Mutating a minibinder against an Antribacter ADP-ribosylglycohydrolase family protein

Target sequence: MKPGRNDIDSLSAGDAGALCCATAIRWGGALGAIAEGFELGSDYNLVDRGVRAALSRHQGGEFQRDVISEGHAASWLLGTILFEKGELATFLTQGIVVADYAMMTARDGDGGSVLKVTLKRAMETARLWPWPVGLVPFSSLAELESKCQEDDLARILSGGTASLVAGADVEAQRFRSIAEARQPPPTGT

Starting 64-residue binder: MKKELVEKIIEIIKEALESGENSEELIEEIKKRLKEIGFKKVTPEMVKNLIIMYIAFVKFLESE

Here is the predicted structure of the unmutated complex.
């Protein structure tokens, strides 16, 4: 069954929040790699930790306010430091909003108000990637993101948040490889 | 230096949001002020991203 708009509207508050976080985790593969290219990988690690702390909250874990606050602060720092720093920096600042949305859901334990805009932002950011992704059968990052959104919705509807996390980690590796092919790490040879 | 720049950007966004301008006027006001402090290539999308990040960051900090 292909997930649709009505399936999204039926998600519980926590499941919607978890889906926001999974989207942000997958994007973290690419955005983290880009941040590493600007020697800001450690700052992006704080964002990723904040997103994963938010996900843990949606899975019934404790509210890790300080970890999430640090993630938000790091995303703000990245957005201001990398302002005007070129095409890849602009791509990062477009996509990091996905991580901000995910972390926002942790306070209330509710992703319902931001899920649709999160998925839309992820698609819009993917469409900005002008290079081929080199990942059969996908011809673009937007095609890959669209498939990932379909897979994530199917996962949470059939298997809950545990299968969602495993999927997000796999997709993050793919997103990372795509970004690394365009901008190798600064210390890489 | 990074702290001073971050604080200036926060102030610009805060003041613009308090002005009550509509979304297009808000974006153009923020864009103008960012150019005044030295940014050259400010797009509406970059400004929208800063607004979202500001709301996420400040809202979370003010909650508790």
């Amino acid at each position: 069954m292909k997930p649709g708009r009505n399936d999204i509207d039926s998600l519980s508050a926590g499941d919607a929040g978890a889906l926001c976080c999974a989207t942000a985790i997958r994007w973290g593969g690419a955005l983290g790699a880009i941040a590493e290219g600007f020697e800001l990988g450690s700052d992006y690690n704080l964002v990723d930790r904040g997103v994963r702390a938010a996900l843990s909250r949606h899975q019934g874990g404790e509210f890790q306010r300080d970890v999430i606050s640090e993630g938000h602060a790091a995303s703000w720092l990245l957005g201001t430091i990398l302002f005007e720093k070129g095409e890849l920096a602009t791509f990062l600042t477009q996509g990091i909003v996905v991580a901000d949305y995910a972390m926002m859901t942790a306070r209330d334990g509710d992703g319902g108000s931001v899920l649709k805009v999160t998925l839309k932002r992820a698609m819009e950011t993917a469409r900005l990637w002008p290079w081929p992704v080199g990942l059969v059968p996908f011809s673009s990052l937007a095609e890959l993101e669209s498939k990932c959104q379909e897979d994530d919705l199917a996962r949470i509807l059939s298997g809950g948040t545990a299968s969602l996390v495993a999927g997000a980690d796999v997709e993050a590796q793919r997103f990372r490889s795509i970004a690394e092919a365009r901008q190798p790490p600064p210390t890489g040879t | 230096m990074k702290k001073e720049l971050v604080e200036k950007i926060i102030e610009i966004i805060k003041e613009a949001l308090e002005s009550g301008e509509n979304s297009e006027e808000l974006i153009e006001e923020i864009k103008k002020r960012l150019k005044e402090i030295g940014f050259k290539k400010v797009t509406p999308e970059m400004v929208k991203n800063l607004i979202i990040m500001y709301i996420a960051f400040v809202k979370f900090l003010e909650s508790e």

All structures and outcomes here are computational predictions, untested by experiment.

1. Benchmarked against the starting binder, the V6A/I10R variant ranked higher for predicted binding. Both positions, in the binder's first helix, had packed against target W76. A6 now made a backbone hydrogen bond to that tryptophan, perhaps because a smaller side chain allowed a closer approach, while R10 preserved the packing. Both mutations were kept.

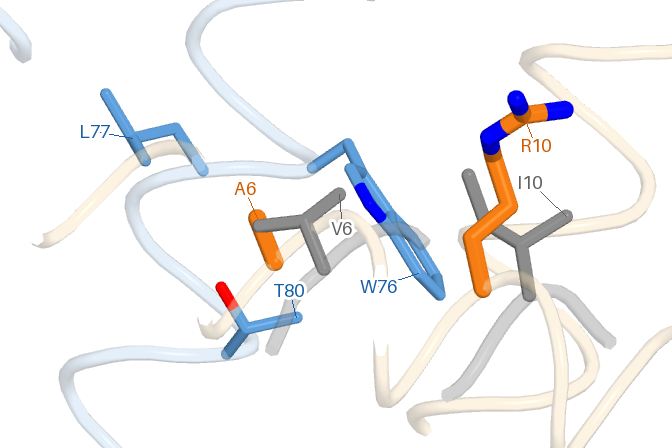
V6A/I10R beside target W76, L77 and T80, with old side chains gray, new ones orange and target residues blue. Here and below, any dashes link polar atoms that lie close in one sampled model; a bond that most other predictions lack is treated as absent in the text.

2. K2N/F39L/F57G probably left the binder holding the target more tightly, and all three were carried forward. Binder loop position 2 gave up a salt bridge to target D43, and loop residue L39 retained the phenylalanine's packing on target F83. In the third helix, G57 only grazed target H72, where F57 had packed. Binder K41 regained a backbone hydrogen bond to target E84, lost in variant 1. Removing bulk may have helped the binder settle.

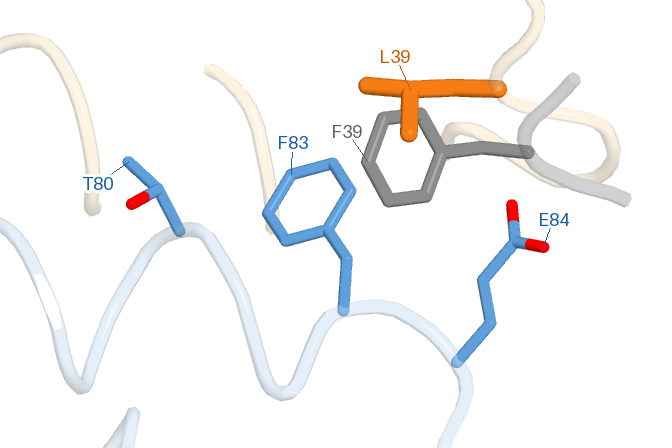
F39L near target T80, F83 and E84.

3. I52F/G57Q was likely detrimental to binding relative to the running best, and was dropped. In the binder's third helix, F52 traded contact with target Y101 for R121, and Q57 hydrogen-bonded to the backbone of target H72. However, binder I9 lost target W76 and binder K41 lost its bond to target E84, suggesting that the larger side chains shifted the fit.

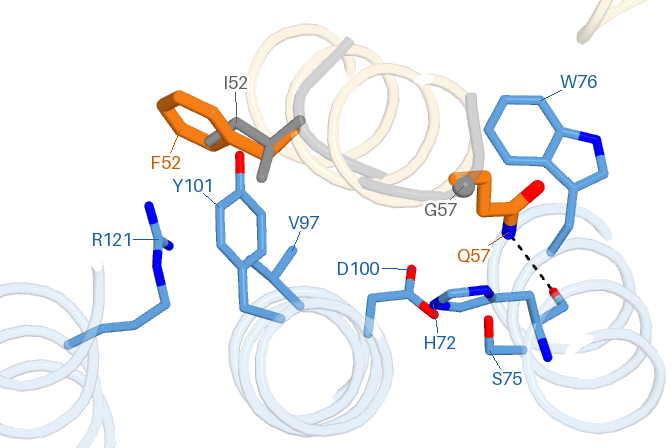
I52F/G57Q with target H72, V97, Y101 and R121.

4. With I13V/A56I/E64N, the binder's predicted hold tightened, giving a new running best. In the third helix, A56 had packed only on target D100, whereas I56 also reached Y101 and M104, plausible partners for a larger hydrophobic group. V13, like I13, hardly met target W76, and the terminal N64 gave up a salt bridge to target R65. Binder M53 gained a backbone hydrogen bond to target H72. Position 56 seemed the likeliest contributor, though it was not tested alone.

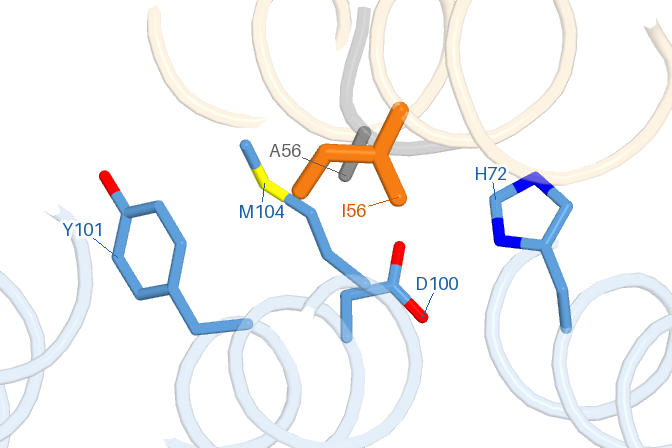
A56I beside target D100, Y101 and M104.

5. The I9A/I56K mutations compromised predicted affinity and were discarded. In the binder's first helix, A9 barely reached target T80, on which I9 had packed. K56 kept target Y101 but lost D100 and M104, and formed no salt bridge despite the nearby aspartate. Both positions appeared to benefit from hydrophobic bulk.

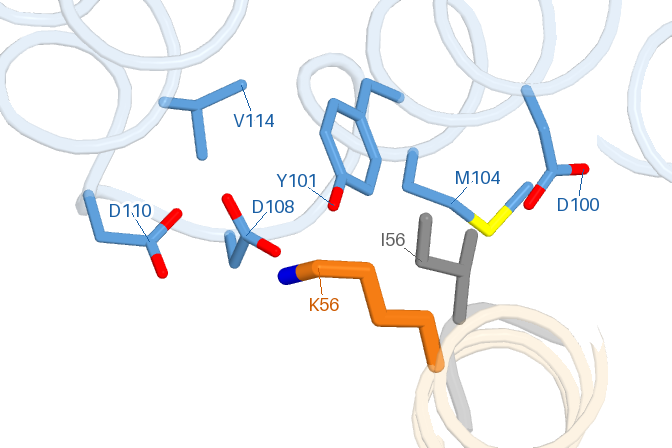
I56K near target D100, Y101 and M104.

6. In the N49L/F60Y variant, predicted recognition of the target was far poorer than in the running best, so neither mutation stayed. In the binder's third helix, N49 had hydrogen-bonded to target Q94 and R121, which a leucine side chain cannot do. Y60 added packing on target F63 and I68, but binder K41 lost target E84 and binder M53 lost its bond to target H72. The extra packing apparently could not replace those polar contacts.

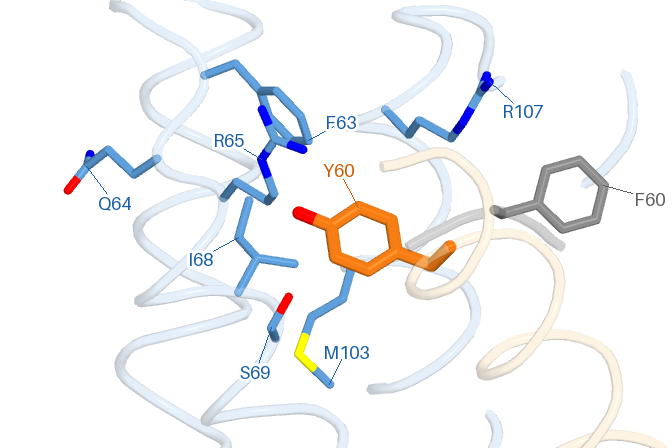
F60Y among target F63, I68 and R107.

7. Against the running best, L5F/M53L ranked lower for predicted binding and was set aside. Binder position 5, in the first helix, went from brushing target I81 to no consistent contact. In the middle of the interface, L53 still packed on target W76, I96, V97 and D100, but lost S75 and the backbone hydrogen bond to H72. Methionine's longer, flexible chain may fit this site better.

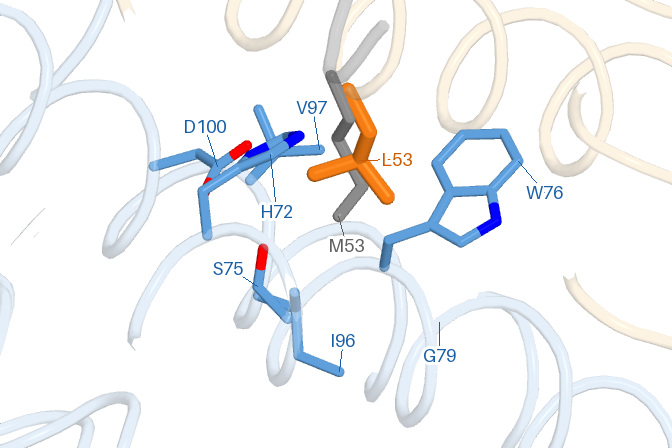
M53L with target H72, S75, W76, I96, V97 and D100.

8. R10Q/K40G/K41E probably left the binder attached less tightly, and was not retained. Q10 still packed on target W76, and G40 preserved the binder loop's backbone hydrogen bond to target E84. E41, however, lost the lysine's bond and packing there. Repulsion between the glutamates was a reasonable explanation, although all three mutations removed positive charge.

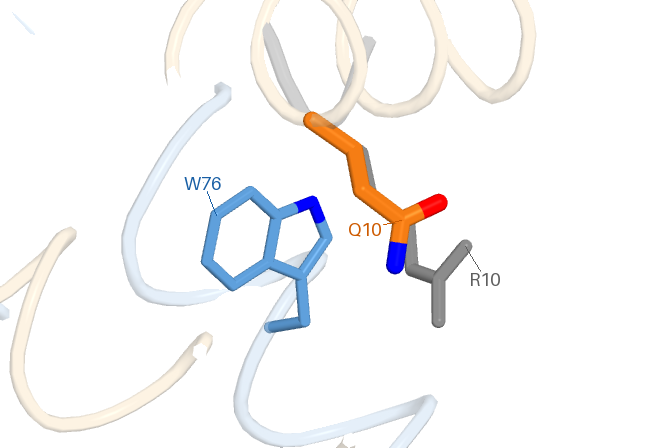
R10Q beside target W76.

9. L39I/G57N was likely very detrimental to binding, and the running best stood. The mutated positions revealed little, since I39 still packed on target F83 and N57 only skimmed target H72. But binder K40 and K41 both lost their backbone hydrogen bonds to target E84. Either isoleucine's branching in the loop or a side chain at 57 could have displaced them.

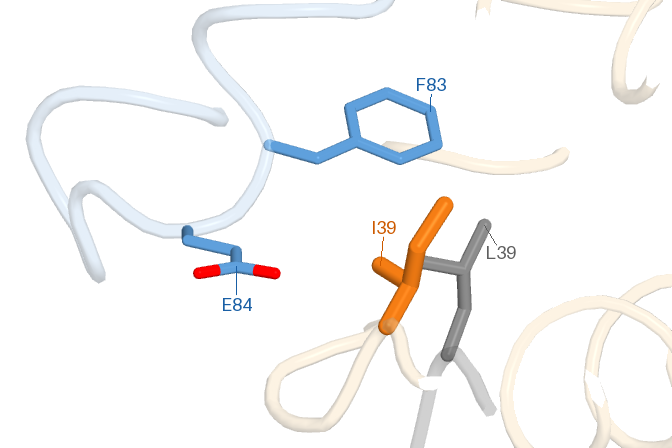
L39I near target F83 and E84.

10. With V13H/L50V, the predicted hold loosened greatly, and the pair was dropped. No reliable bound arrangement emerged, so the new contacts were unknown. Binder V13 had barely met target W76, while L50, in the third helix, had packed on both W76 and F83. Valine may have been too short to span these aromatics, or histidine may have disturbed the first helix.

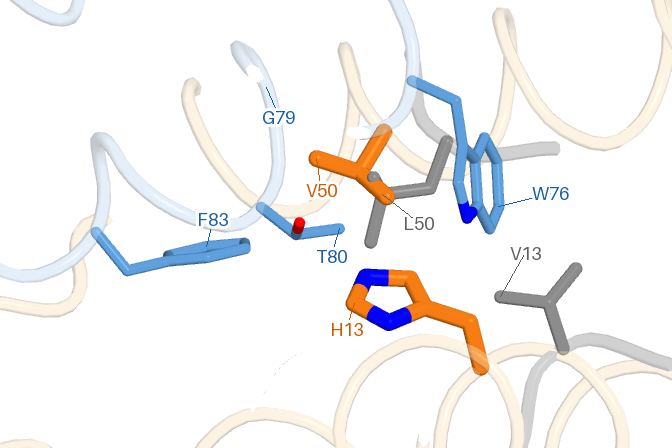
V13H/L50V with target W76, T80 and F83.

11. The R10K/F60L mutations boosted predicted affinity and entered the running best. K10 packed on target W76 as arginine had. Near the end of the binder's third helix, F60 had been resting on target R107; L60 instead packed on I68, H72 and M103 and made a backbone hydrogen bond to R65. Binder E62 gained backbone bonds to target R65 and R107, while L61 lost its bond to R65. Leucine seemingly nestled into this largely hydrophobic patch better than a rigid ring.

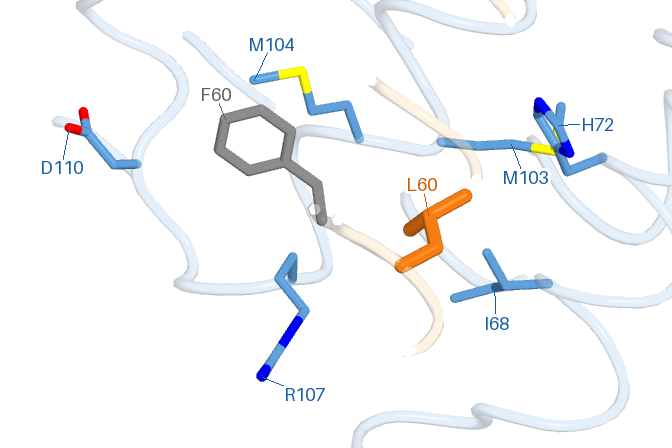
F60L among target I68, H72, M103 and R107.

12. In the K10E/L50M/E62F variant, predicted recognition fell far below the running best, and none was kept. E10 still met target W76, and M50 added T80 to the leucine's contacts. In the binder's tail, F62 lost the backbone bonds to target R65 and R107. Binder K59 also lost its bond to R107 and lay close to that arginine's like charge. Removing an acidic residue from this basic region may have been costly.

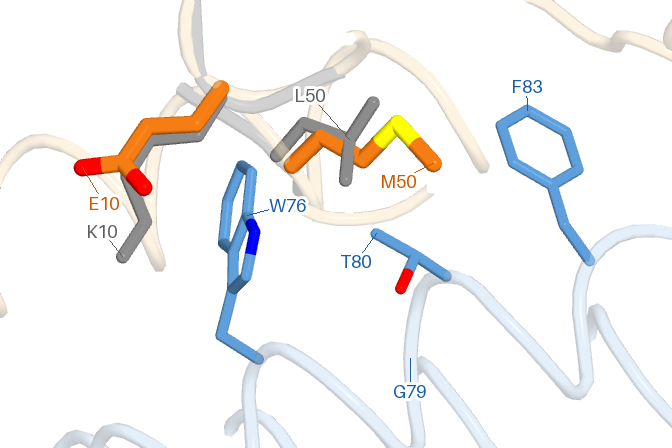
K10E/L50M with target W76, T80 and F83.

13. Compared with the running best, L60Q/E62F ranked far lower for predicted binding and was discarded. Binder Q60 kept the backbone bond to target R65 and packing on H72, but lost I68 and M103, as might be expected of a polar amide. F62 had no lasting target contact, again forfeiting the bonds to the arginines.

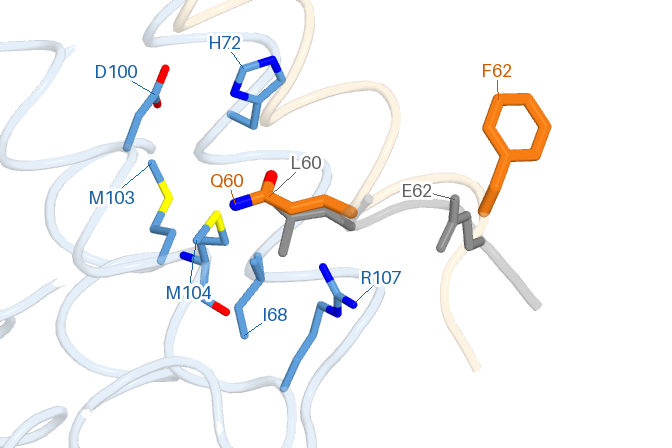
L60Q/E62F near target I68, H72, M103 and R107.

14. A6E/G57N probably left binding much weaker, and neither was adopted. The complex could not be modelled with confidence. Binder A6 had sat against target W76 and L77, probably a poor place for a larger, charged residue. G57N had also featured in the steep decline of variant 9, so either mutation could have been responsible.

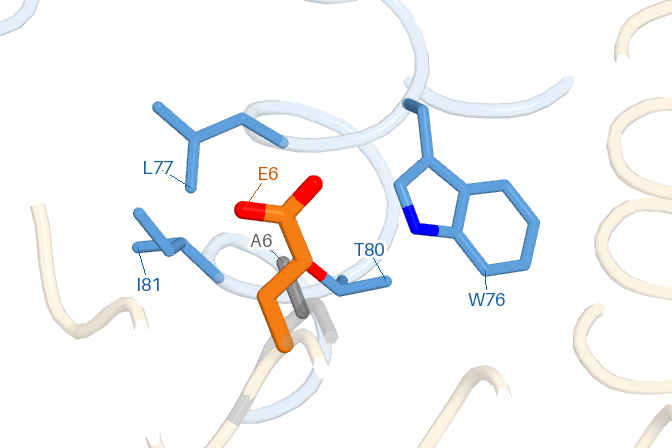
A6E beside target W76, L77 and T80.

15. N2Y/K10F/E62T was likely detrimental to binding and was not carried forward. Binder Y2 and F10 packed on target I81 and W76 respectively, as their predecessors had, so the rings found no new partners. T62 lost the backbone bonds to target R65 and R107, the clearest visible cost.

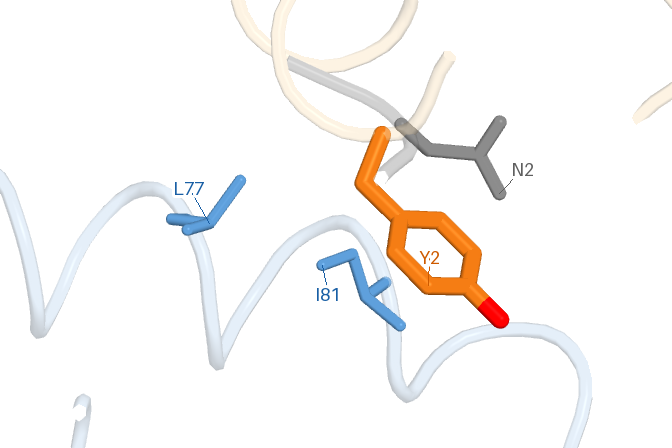
N2Y near target L77 and I81.

The best design overall was variant 11, with a confidently modelled interface and far better predicted binding than the start. It carried K2N/V6A/I10K/I13V/F39L/A56I/F57G/F60L/E64N.

Final sequence: MNKELAEKIKEIVKEALESGENSEELIEEIKKRLKEIGLKKVTPEMVKNLIIMYIIGVKLLESN

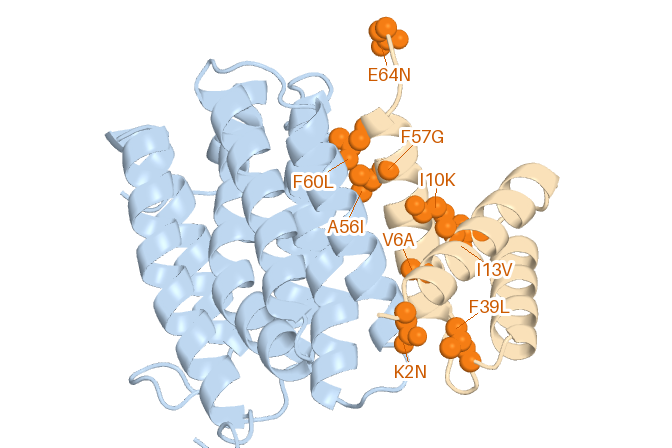
The final complex, with the target pale blue, the binder pale orange and side chains that differ from the start as orange spheres.

Mutations always came in groups, so preferences at single positions remain inferences. The predictions favored a hydrophobic face on the binder's third helix: L50 across target W76 and F83, M53 against W76, I96 and V97, I56 on Y101 and M104, and L60 on I68, H72 and M103. In the binder's first helix, they favored a small A6, a hydrophobic I9 and a long, positive side chain at 10, all around target W76.

Polar anchors flanked this core: binder N49 to target Q94 and R121, the backbone of binder K40 and K41 to target E84, with L39 alongside on F83, and the backbone of binder E62 to target R65 and R107. The predictions favored glycine at binder position 57, and argued against charge at 6 or 56, acidic residues at 10 or 41, shorter side chains at 9, 50 or 53, polar or aromatic residues at 60, and replacing N49 or E62.